# Designing a nanobody against ribosomal protein uL10

The target is large ribosomal subunit protein uL10 from the Parcubacteria group.

Target sequence: MAITRQKKEEVVAKAQDIFAKAKTVVFANFKGLTVAEVSELRKTLRAQGVGYSVAKKTLLRRALLGTKIEGTLPALEGEIAIAHGEDELAPARELAVFIKKFSGHLAFVGGIFGGKFVDKAEITSISAIPGMETLRAQFVQLINSPIQRFAVVMSEIAKTKK

Starting nanobody, numbered sequentially along the chain: QVQLQESGGGLVQPGGSLRLSCIASGRNLILYLFGWFRQVPGKERTFVSGISWFVDETYYVNSVKGRFTISRDRAKNTVYLQMNSLKPEDTAVYYCAAHHVLTLRTYWGQGTQVTVSS

In silico complex, binder last:
């Protein structure tokens, strides 16, 4: 549907709000997704606390004016999908599932992570970072050297019983 | 791989302060958890404090909570340990560590001596 000037300003304002509130924003290219595929993606991401929005690069650039994000905005072309959330890792992790599922129709471009622009390679690496529970377990292994070996054994036992 | 270089150790009186620095060089620092460990001669190396490079999450051993503060400066690829209200019990060689969250390998610096004595 064609976007009026008033609608464009609403898109910019919404994007500004996302950039102000989200801890992580992921930029992705998309093409050729059906309505059903987009509906599935939105529903699955929302279940994980991840919002999904689409905007043209020019409106996203307007929304980013005046922000304190370090580094260089990745090259954006055409319409850009934005996955965003207050969990640091969820937007990249959950979108990566759909990038694999919709191969050729959805791809990382970059993102905003930790107050800094990140490129395609970086956001791809971030999407592979294990969840916070696992990261905390890795810290526990480092903290308690003798208990670390015991915790690793207990974790392996739990995996085999489930 | 990551290489780590500590600095900032020294001799200080009880109640004093020191700031340790750990400069990290390598690719994809975003994939690492960073921490400070310390070792007294004849004893095992023990955890002091940890920080994630990629999220705002910090950890401290109970004996240093409220006295030590870990931080990082991503622009300088540096992890800091601000040590306040130092006690003789804090005397040790302090090591910076980097733990890769995907390969689970841990890399160590050469250490810096902190001595708290009258």
């Amino acid at each position: 549907m064609a976007i009026t000037r008033q609608k464009k300003e609403e898109v910019v304002a919404k994007a500004q709000d996302i950039f102000a509130k989200a801890k992580t924003v992921v930029f992705a290219n998309f093409k050729g997704l059906t309505v059903a595929e987009v509906s599935e993606l939105r529903k699955t991401l929302r279940a994980q606390g991840v919002g999904y929005s689409v905007a043209k690069k020019t409106l996203l650039r307007r929304a980013l004016l005046g922000t304190k994000i370090e580094g260089t905005l990745p090259a954006l072309e055409g319409e850009i999908a934005i996955a965003h959330g207050e969990d640091e890792l969820a937007p990249a992790r959950e979108l990566a599932v759909f990038i694999k599922k919709f191969s050729g129709h959805l791809a990382f471009v970059g993102g905003i992570f930790g107050g800094k622009f990140v490129d395609k390679a970086e956001i791809t690496s971030i999407s592979a970072i294990p969840g916070m529970e696992t990261l905390r377990a890795q810290f526990v292994q480092l903290i308690n050297s003798p208990i670390q070996r015991f915790a690793v054994v207990m974790s392996e036992i739990a995996k085999t019983k489930k | 791989q990551v290489q780590l270089q500590e600095s900032g150790g020294g001799l200080v009186q009880p109640g004093g302060s020191l700031r340790l620095s750990c400069i990290a060089s390598g690719r994809n620092l975003i994939l690492y958890l960073f921490g400070w460990f310390r070792q007294v001669p004849g004893k095992e190396r023990t955890f002091v404090s940890g920080i994630s490079w990629f999220v705002d999450e910090t950890y401290y051993v109970n004996s240093v909570k409220g006295r030590f503060t870990i931080s990082r400066d991503r622009a300088k690829n540096t992890v800091y340990l601000q040590m306040n209200s130092l006690k003789p019990e804090d005397t040790a060689v302090y090591y910076c560590a980097a733990h890769h969250v995907l390969t689970l390998r841990t890399y160590w610096g050469q250490g810096t001596q902190v001595t708290v004595s009258s």

Nothing here has been measured in a lab: all structures and outcomes are computed predictions.

## The CDR2 and CDR3 loops

What does Ile51Val do to a binder residue that only grazes the target's Phe139?

Prediction: The mutant ranks about level with the starting design, which remains the working design. Valine grazes the same ring, so the missing carbon probably contributed little.

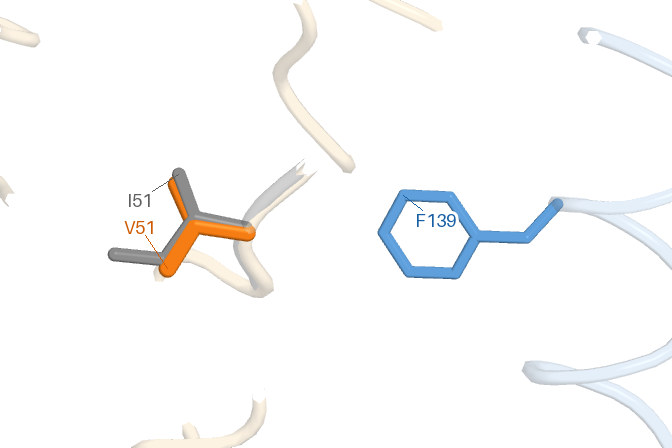
Ile51Val near target Phe139, with the old side chain gray, the new one orange and target residues blue. In every panel, a dashed line is a polar contact in that particular model; some don't hold up in repeat predictions, and the text doesn't count them.

The binder's Leu102 rests on the target's Ala128. How does Leu102Arg fare?

Prediction: It makes no real difference and is not kept. Arginine still meets Ala128, perhaps using its hydrocarbon stem, while the pose shifts and the binder's Leu31 leaves the target's Ile129.

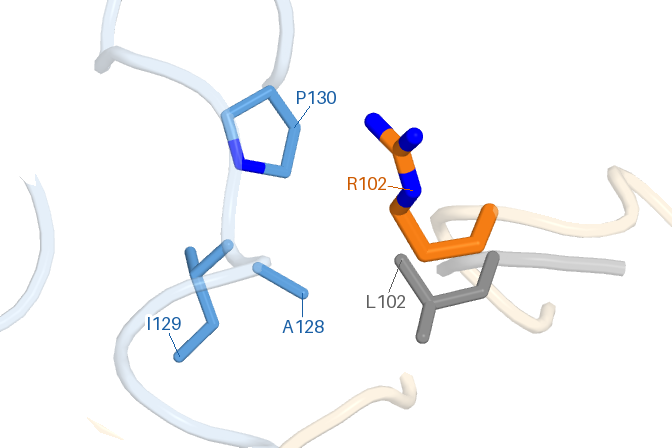
Leu102Arg with target Ala128, Ile129 and Pro130.

What about Asp56Glu/Val101Glu? Asp56 brushes the target's Glu88, while Val101 sits against target Ile129, Pro130 and Leu135 and makes a backbone hydrogen bond to Gln138.

Prediction: The pair ranks worse and is dropped. No reliable pose emerges. Burying a charge in valine's nonpolar niche could be costly, but the two changes cannot be judged separately.

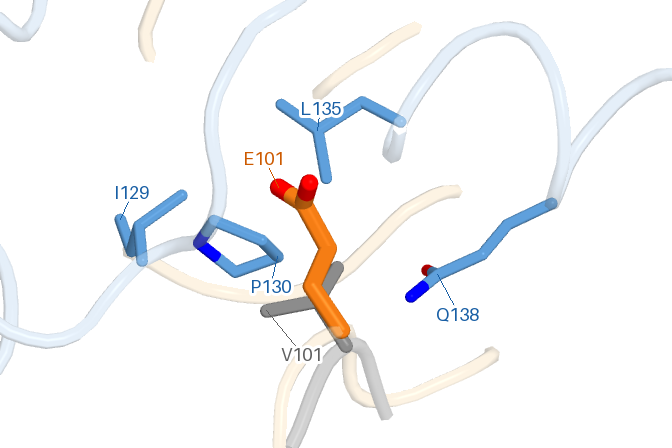
Val101Glu laid onto the earlier pose, with target Ile129, Pro130, Leu135 and Gln138.

## CDR1 and the neighboring loops

Leu31 of the binder lies against the target's Ser125 and Ile129. What happens with Leu31Tyr?

Prediction: This mutant is superior by the score and becomes the working design. Tyrosine keeps both contacts, adds Ala128 and hydrogen-bonds to the backbone of Ser125. As the pose shifts, binder Val55 reaches target Leu89 and binder Leu102 reaches target Pro130. A ring with a polar tip seems suited to a site offering both nonpolar surface and accessible backbone.

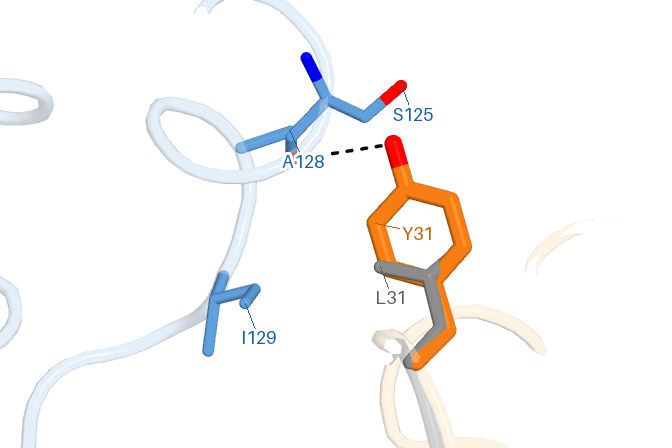
Leu31Tyr with target Ser125, Ala128 and Ile129.

How does Leu33Phe play out, given that Leu33 leans on the target's Phe139?

Prediction: The ranking holds steady, so leucine stays. The new ring also meets Phe139, and in the shifted pose so does the binder's Phe47, but binder Val55 loses target Met132. Gains and losses may cancel.

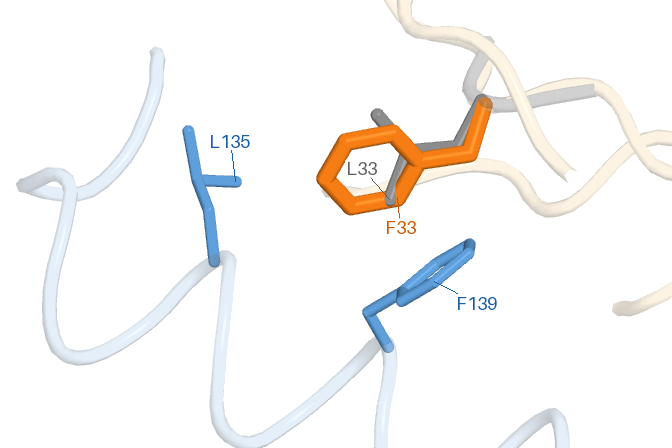
Leu33Phe with target Leu135 and Phe139.

Does Tyr107Asn matter, when the binder's Tyr107 has no lasting contact with the target?

Prediction: It ranks much the same and is set aside. The pose moves, but asparagine finds no stable partner either.

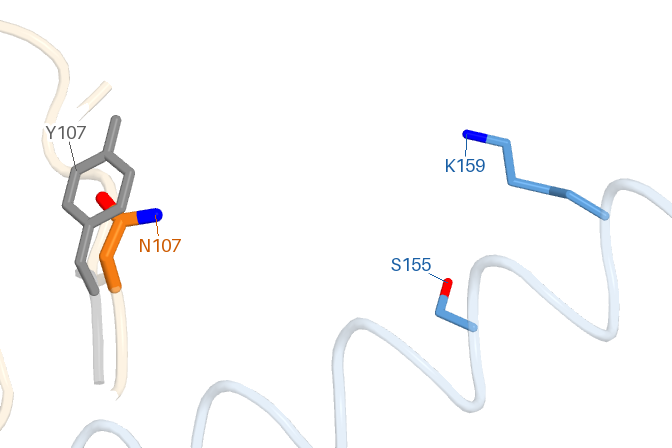
Tyr107Asn with target Ser155 and Lys159.

Tyr31 touches the target's Ser125, Ala128 and Ile129 and bonds to the Ser125 backbone. What follows when Tyr31Phe removes its hydroxyl?

Prediction: The mutant ranks worse, and tyrosine stays. Phenylalanine retains Ser125 and Ile129 but loses the hydrogen bond and Ala128, and binder Val55 slips off target Leu89. Since only the hydroxyl differs, it likely helps hold the ring in place.

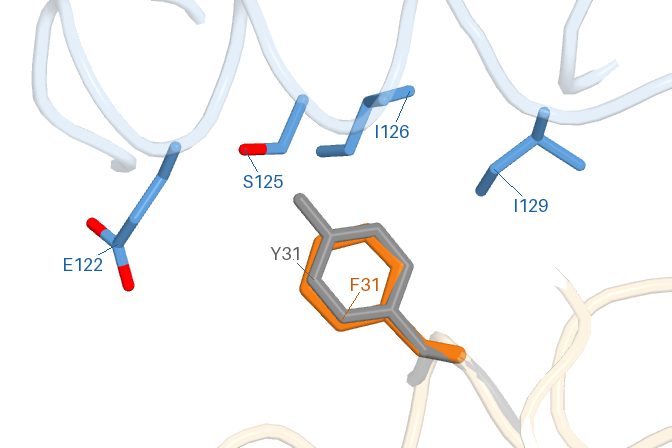
Tyr31Phe with target Glu122, Ser125, Ile126 and Ile129.

And Arg105His, at a CDR3 position with no consistent target contact?

Prediction: The result is a tie, and arginine stays. Although the pose shifts, histidine also fails to settle on the target, suggesting that this position contributes little.

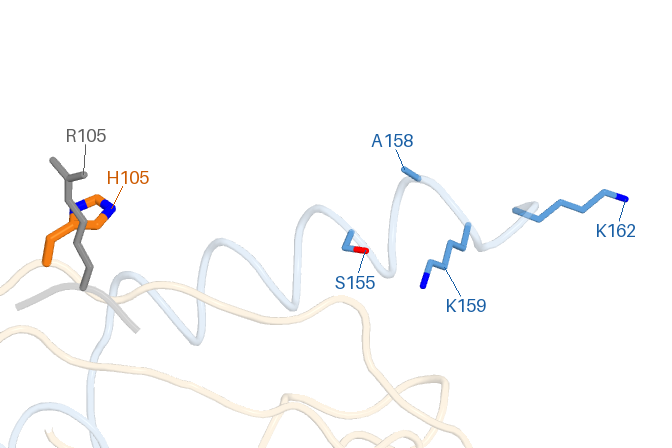
Arg105His with target Ser155, Ala158, Lys159 and Lys162.

## CDR2 and the surface from Glu88 to Phe139

The binder's Phe54 nestles among target Leu89, Phe113, Ile129 and Leu135. What does Phe54Arg bring?

Prediction: It ranks about the same and is not adopted. Arginine keeps Leu89 and forms a salt bridge with the target's Glu88, but leaves the other nonpolar partners. The shifted pose also costs binder Tyr31 its hydrogen bond, so the new charge pair may only offset the losses.

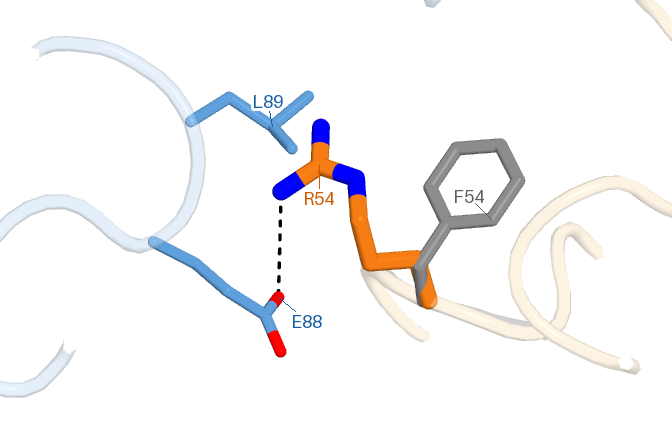
Phe54Arg with target Glu88 and Leu89.

How about Tyr31Arg/Val55Ile? Tyr31 holds the target's Ser125, Ala128 and Ile129, and Val55 contacts its Glu88, Leu89 and Met132.

Prediction: Far inferior by the score, this mutant is discarded. It has no dependable pose to inspect. Losing tyrosine is a plausible cause, though the bulkier isoleucine could share the blame.

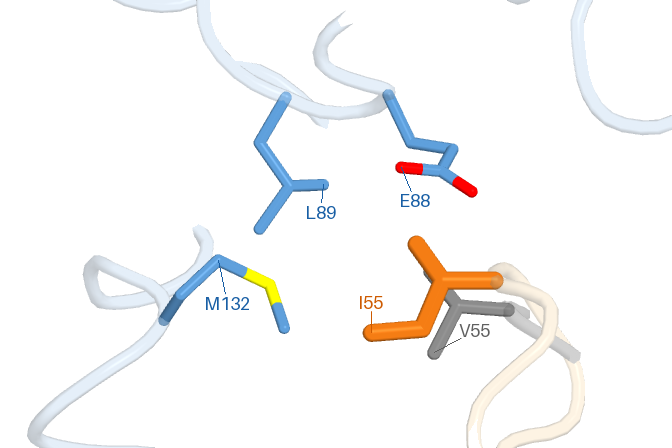
Val55Ile with target Glu88, Leu89 and Met132.

Tyr59 of the binder lies on the target's Phe139. Where does Tyr59Glu lead?

Prediction: It ranks worse, so the working design stands. Glutamate touches Phe139 and also target Ile143, but a carboxylate is probably a poor substitute for a ring beside these oily side chains.

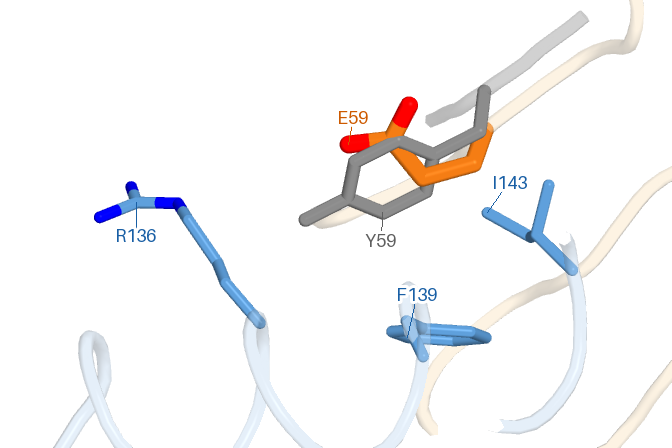
Tyr59Glu with target Arg136, Phe139 and Ile143.

The binder's Glu57 touches target Met132 and Arg136, forming a salt bridge with the latter. What is the effect of Glu57Leu?

Prediction: The mutant ranks better and takes over as the working design. The salt bridge is gone, but leucine keeps both neighbors and adds the target's Leu135 and Phe139. Covering this largely hydrophobic helix face appears to be worth more than the charge pair.

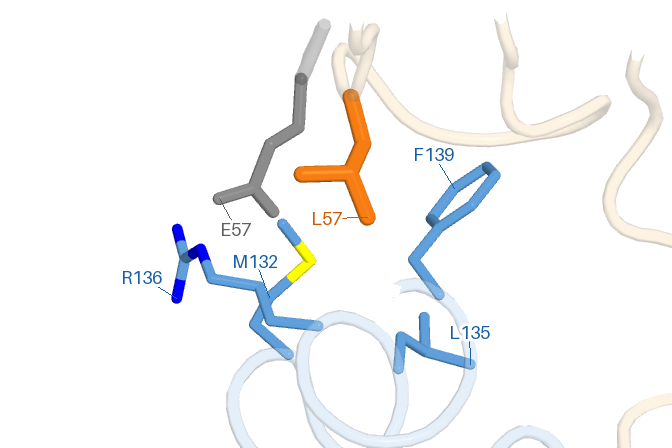
Glu57Leu with target Met132, Leu135, Arg136 and Phe139.

## Along the target's Phe139 helix

What does Leu33Tyr do where leucine meets the target's Phe139?

Prediction: It ranks far worse and is rejected. Tyrosine keeps Phe139, reaches target Leu135 and hydrogen-bonds to its backbone. However, the pose shifts, binder His99 loses its hydrogen bond to target Gln138, and binder Val101 stops packing there. The new bond seems to come at the expense of CDR3's grip.

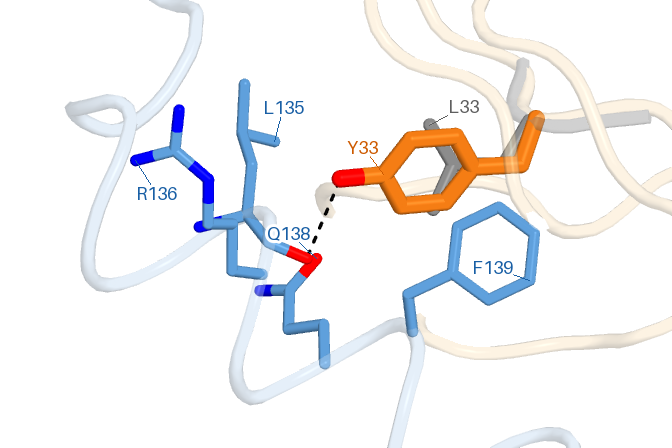
Leu33Tyr with target Leu135, Arg136, Gln138 and Phe139.

The binder's Thr106 skims target Leu142 and Gln148. Does Thr106Ile register?

Prediction: The ranking is essentially unmoved, and threonine stays. In a shifted pose, isoleucine skims the target's Leu142 and Val152, probably too lightly for its hydrophobicity to count.

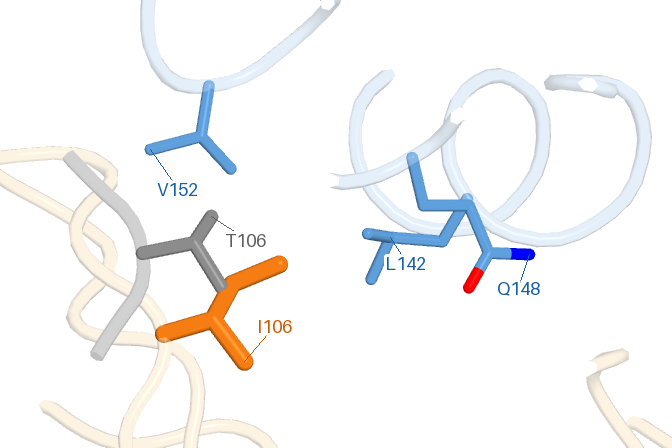
Thr106Ile with target Leu142, Gln148 and Val152.

How does Leu33Trp compare with the leucine resting on target Phe139?

Prediction: It is inferior by the score and goes no further. Tryptophan contacts the target's Leu135 and Phe139, but the pose moves and binder Leu57 loses Leu135. As with tyrosine, the His99 bond and Val101 packing at target Gln138 disappear. Phenylalanine was tolerated earlier, so the site may have little room for anything larger.

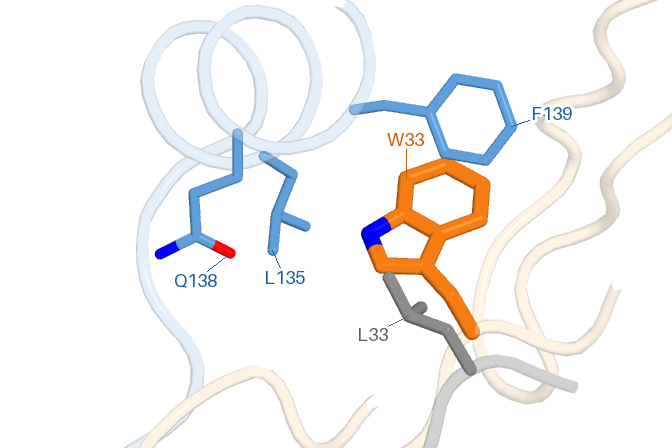
Leu33Trp with target Leu135, Gln138 and Phe139.

## The loops facing Ser125 and Glu88

In the working design, Tyr31 lies on target Ser125 and Ile129 and keeps its bond to the Ser125 backbone. What comes of Tyr31Asp?

Prediction: The mutant ranks far worse and is left behind. Aspartate hardly reaches either residue. In the shifted pose, binder Asn28 bonds to Ser125, but binder Ile30 loses Ile129. A short, charged side chain apparently cannot cover this patch.

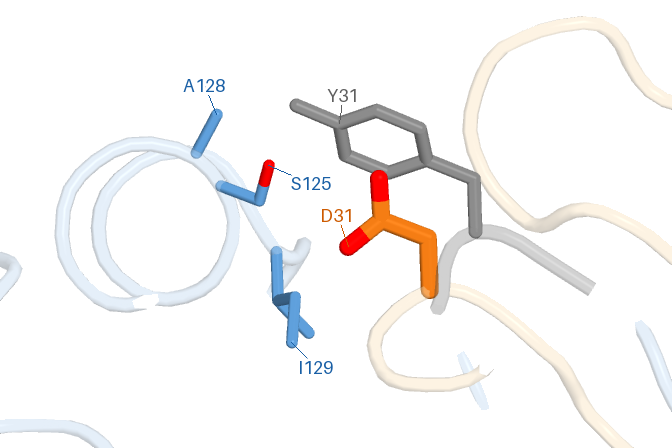
Tyr31Asp with target Ser125, Ala128 and Ile129.

What of Tyr31Gly/Leu102Val, which replaces both that tyrosine on target Ser125 and Ile129 and the leucine on target Pro130?

Prediction: Together they rank worse, and neither is kept. Glycine only grazes Ile129, and valine sits on target Ala128. Binder Val101 picks up Ile129 as binder Ile30 loses it. The missing tyrosine fits the earlier pattern, although valine's share is unknown.

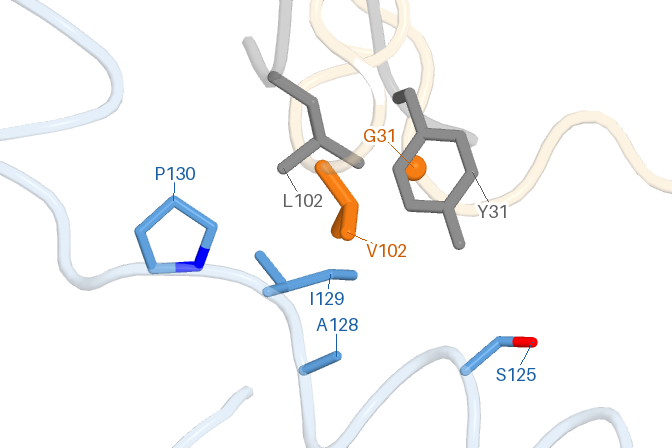
Tyr31Gly/Leu102Val with target Ser125, Ala128, Ile129 and Pro130.

Phe54 now rests on the target's Phe113, and Asp56 brushes its Glu88. How does Phe54Val/Asp56Ser fare?

Prediction: This pair ranks far better and becomes the working design. Valine keeps Phe113, serine hydrogen-bonds to Glu88 through both backbone and side chain, and the shifted pose brings binder Ile30 onto target Ser125. Replacing an acid near Glu88 may relieve repulsion, and a smaller residue at 54 may let the loop settle. Neither change was tried alone, so the credit belongs to the pair.

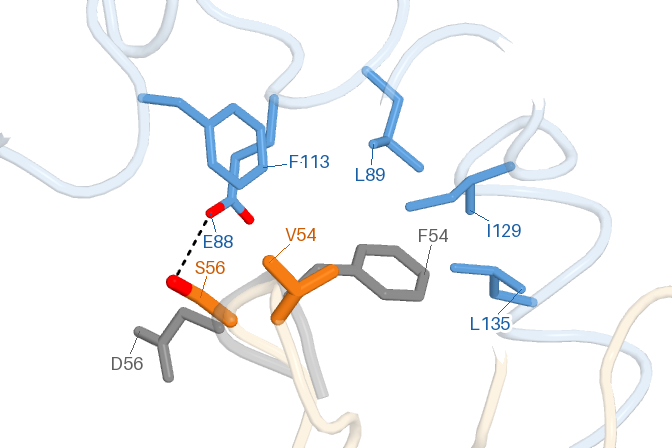
Phe54Val/Asp56Ser with target Glu88, Leu89, Phe113, Ile129 and Leu135.

## The resulting complex

The best design carries Leu31Tyr/Phe54Val/Asp56Ser/Glu57Leu. It ranks far better than the start, and its interface is predicted with confidence.

Final sequence: QVQLQESGGGLVQPGGSLRLSCIASGRNLIYYLFGWFRQVPGKERTFVSGISWVVSLTYYVNSVKGRFTISRDRAKNTVYLQMNSLKPEDTAVYYCAAHHVLTLRTYWGQGTQVTVSS

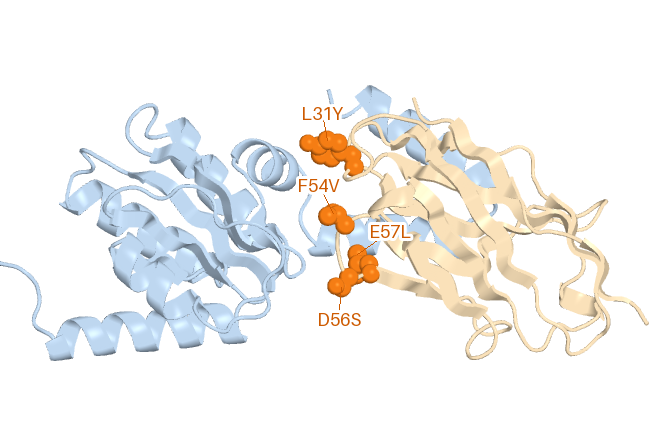
The final complex, with the target pale blue, the binder pale orange and side chains that differ from the start as orange spheres.

## What this target wants from a binder

The predictions favor nonpolar coverage of the target's helices, secured by well-placed hydrogen bonds. At binder position 31 they favor tyrosine, whose ring covers target Ser125, Ala128 and Ile129 while its hydroxyl reaches the backbone. Around target Phe139, they favor leucine at binder positions 33 and 57 and tyrosine at 59, with framework Phe47 on nearby target Ile143.

In CDR2, the preferred combination is Val54 on target Phe113 with a small, neutral Ser56 bonding to target Glu88, while Val55 covers target Leu89 and Met132. In CDR3, His99 and the Val101 backbone hold target Gln138, and Val101 and Leu102 cover target Pro130. The changes tried at binder positions 51 and 105 to 107 make little difference.

The predictions argue against acids at binder positions 31 and 59, and more tentatively at 101. They also disfavor tyrosine or tryptophan at 33, where extra contact comes with a disturbed hold on target Gln138.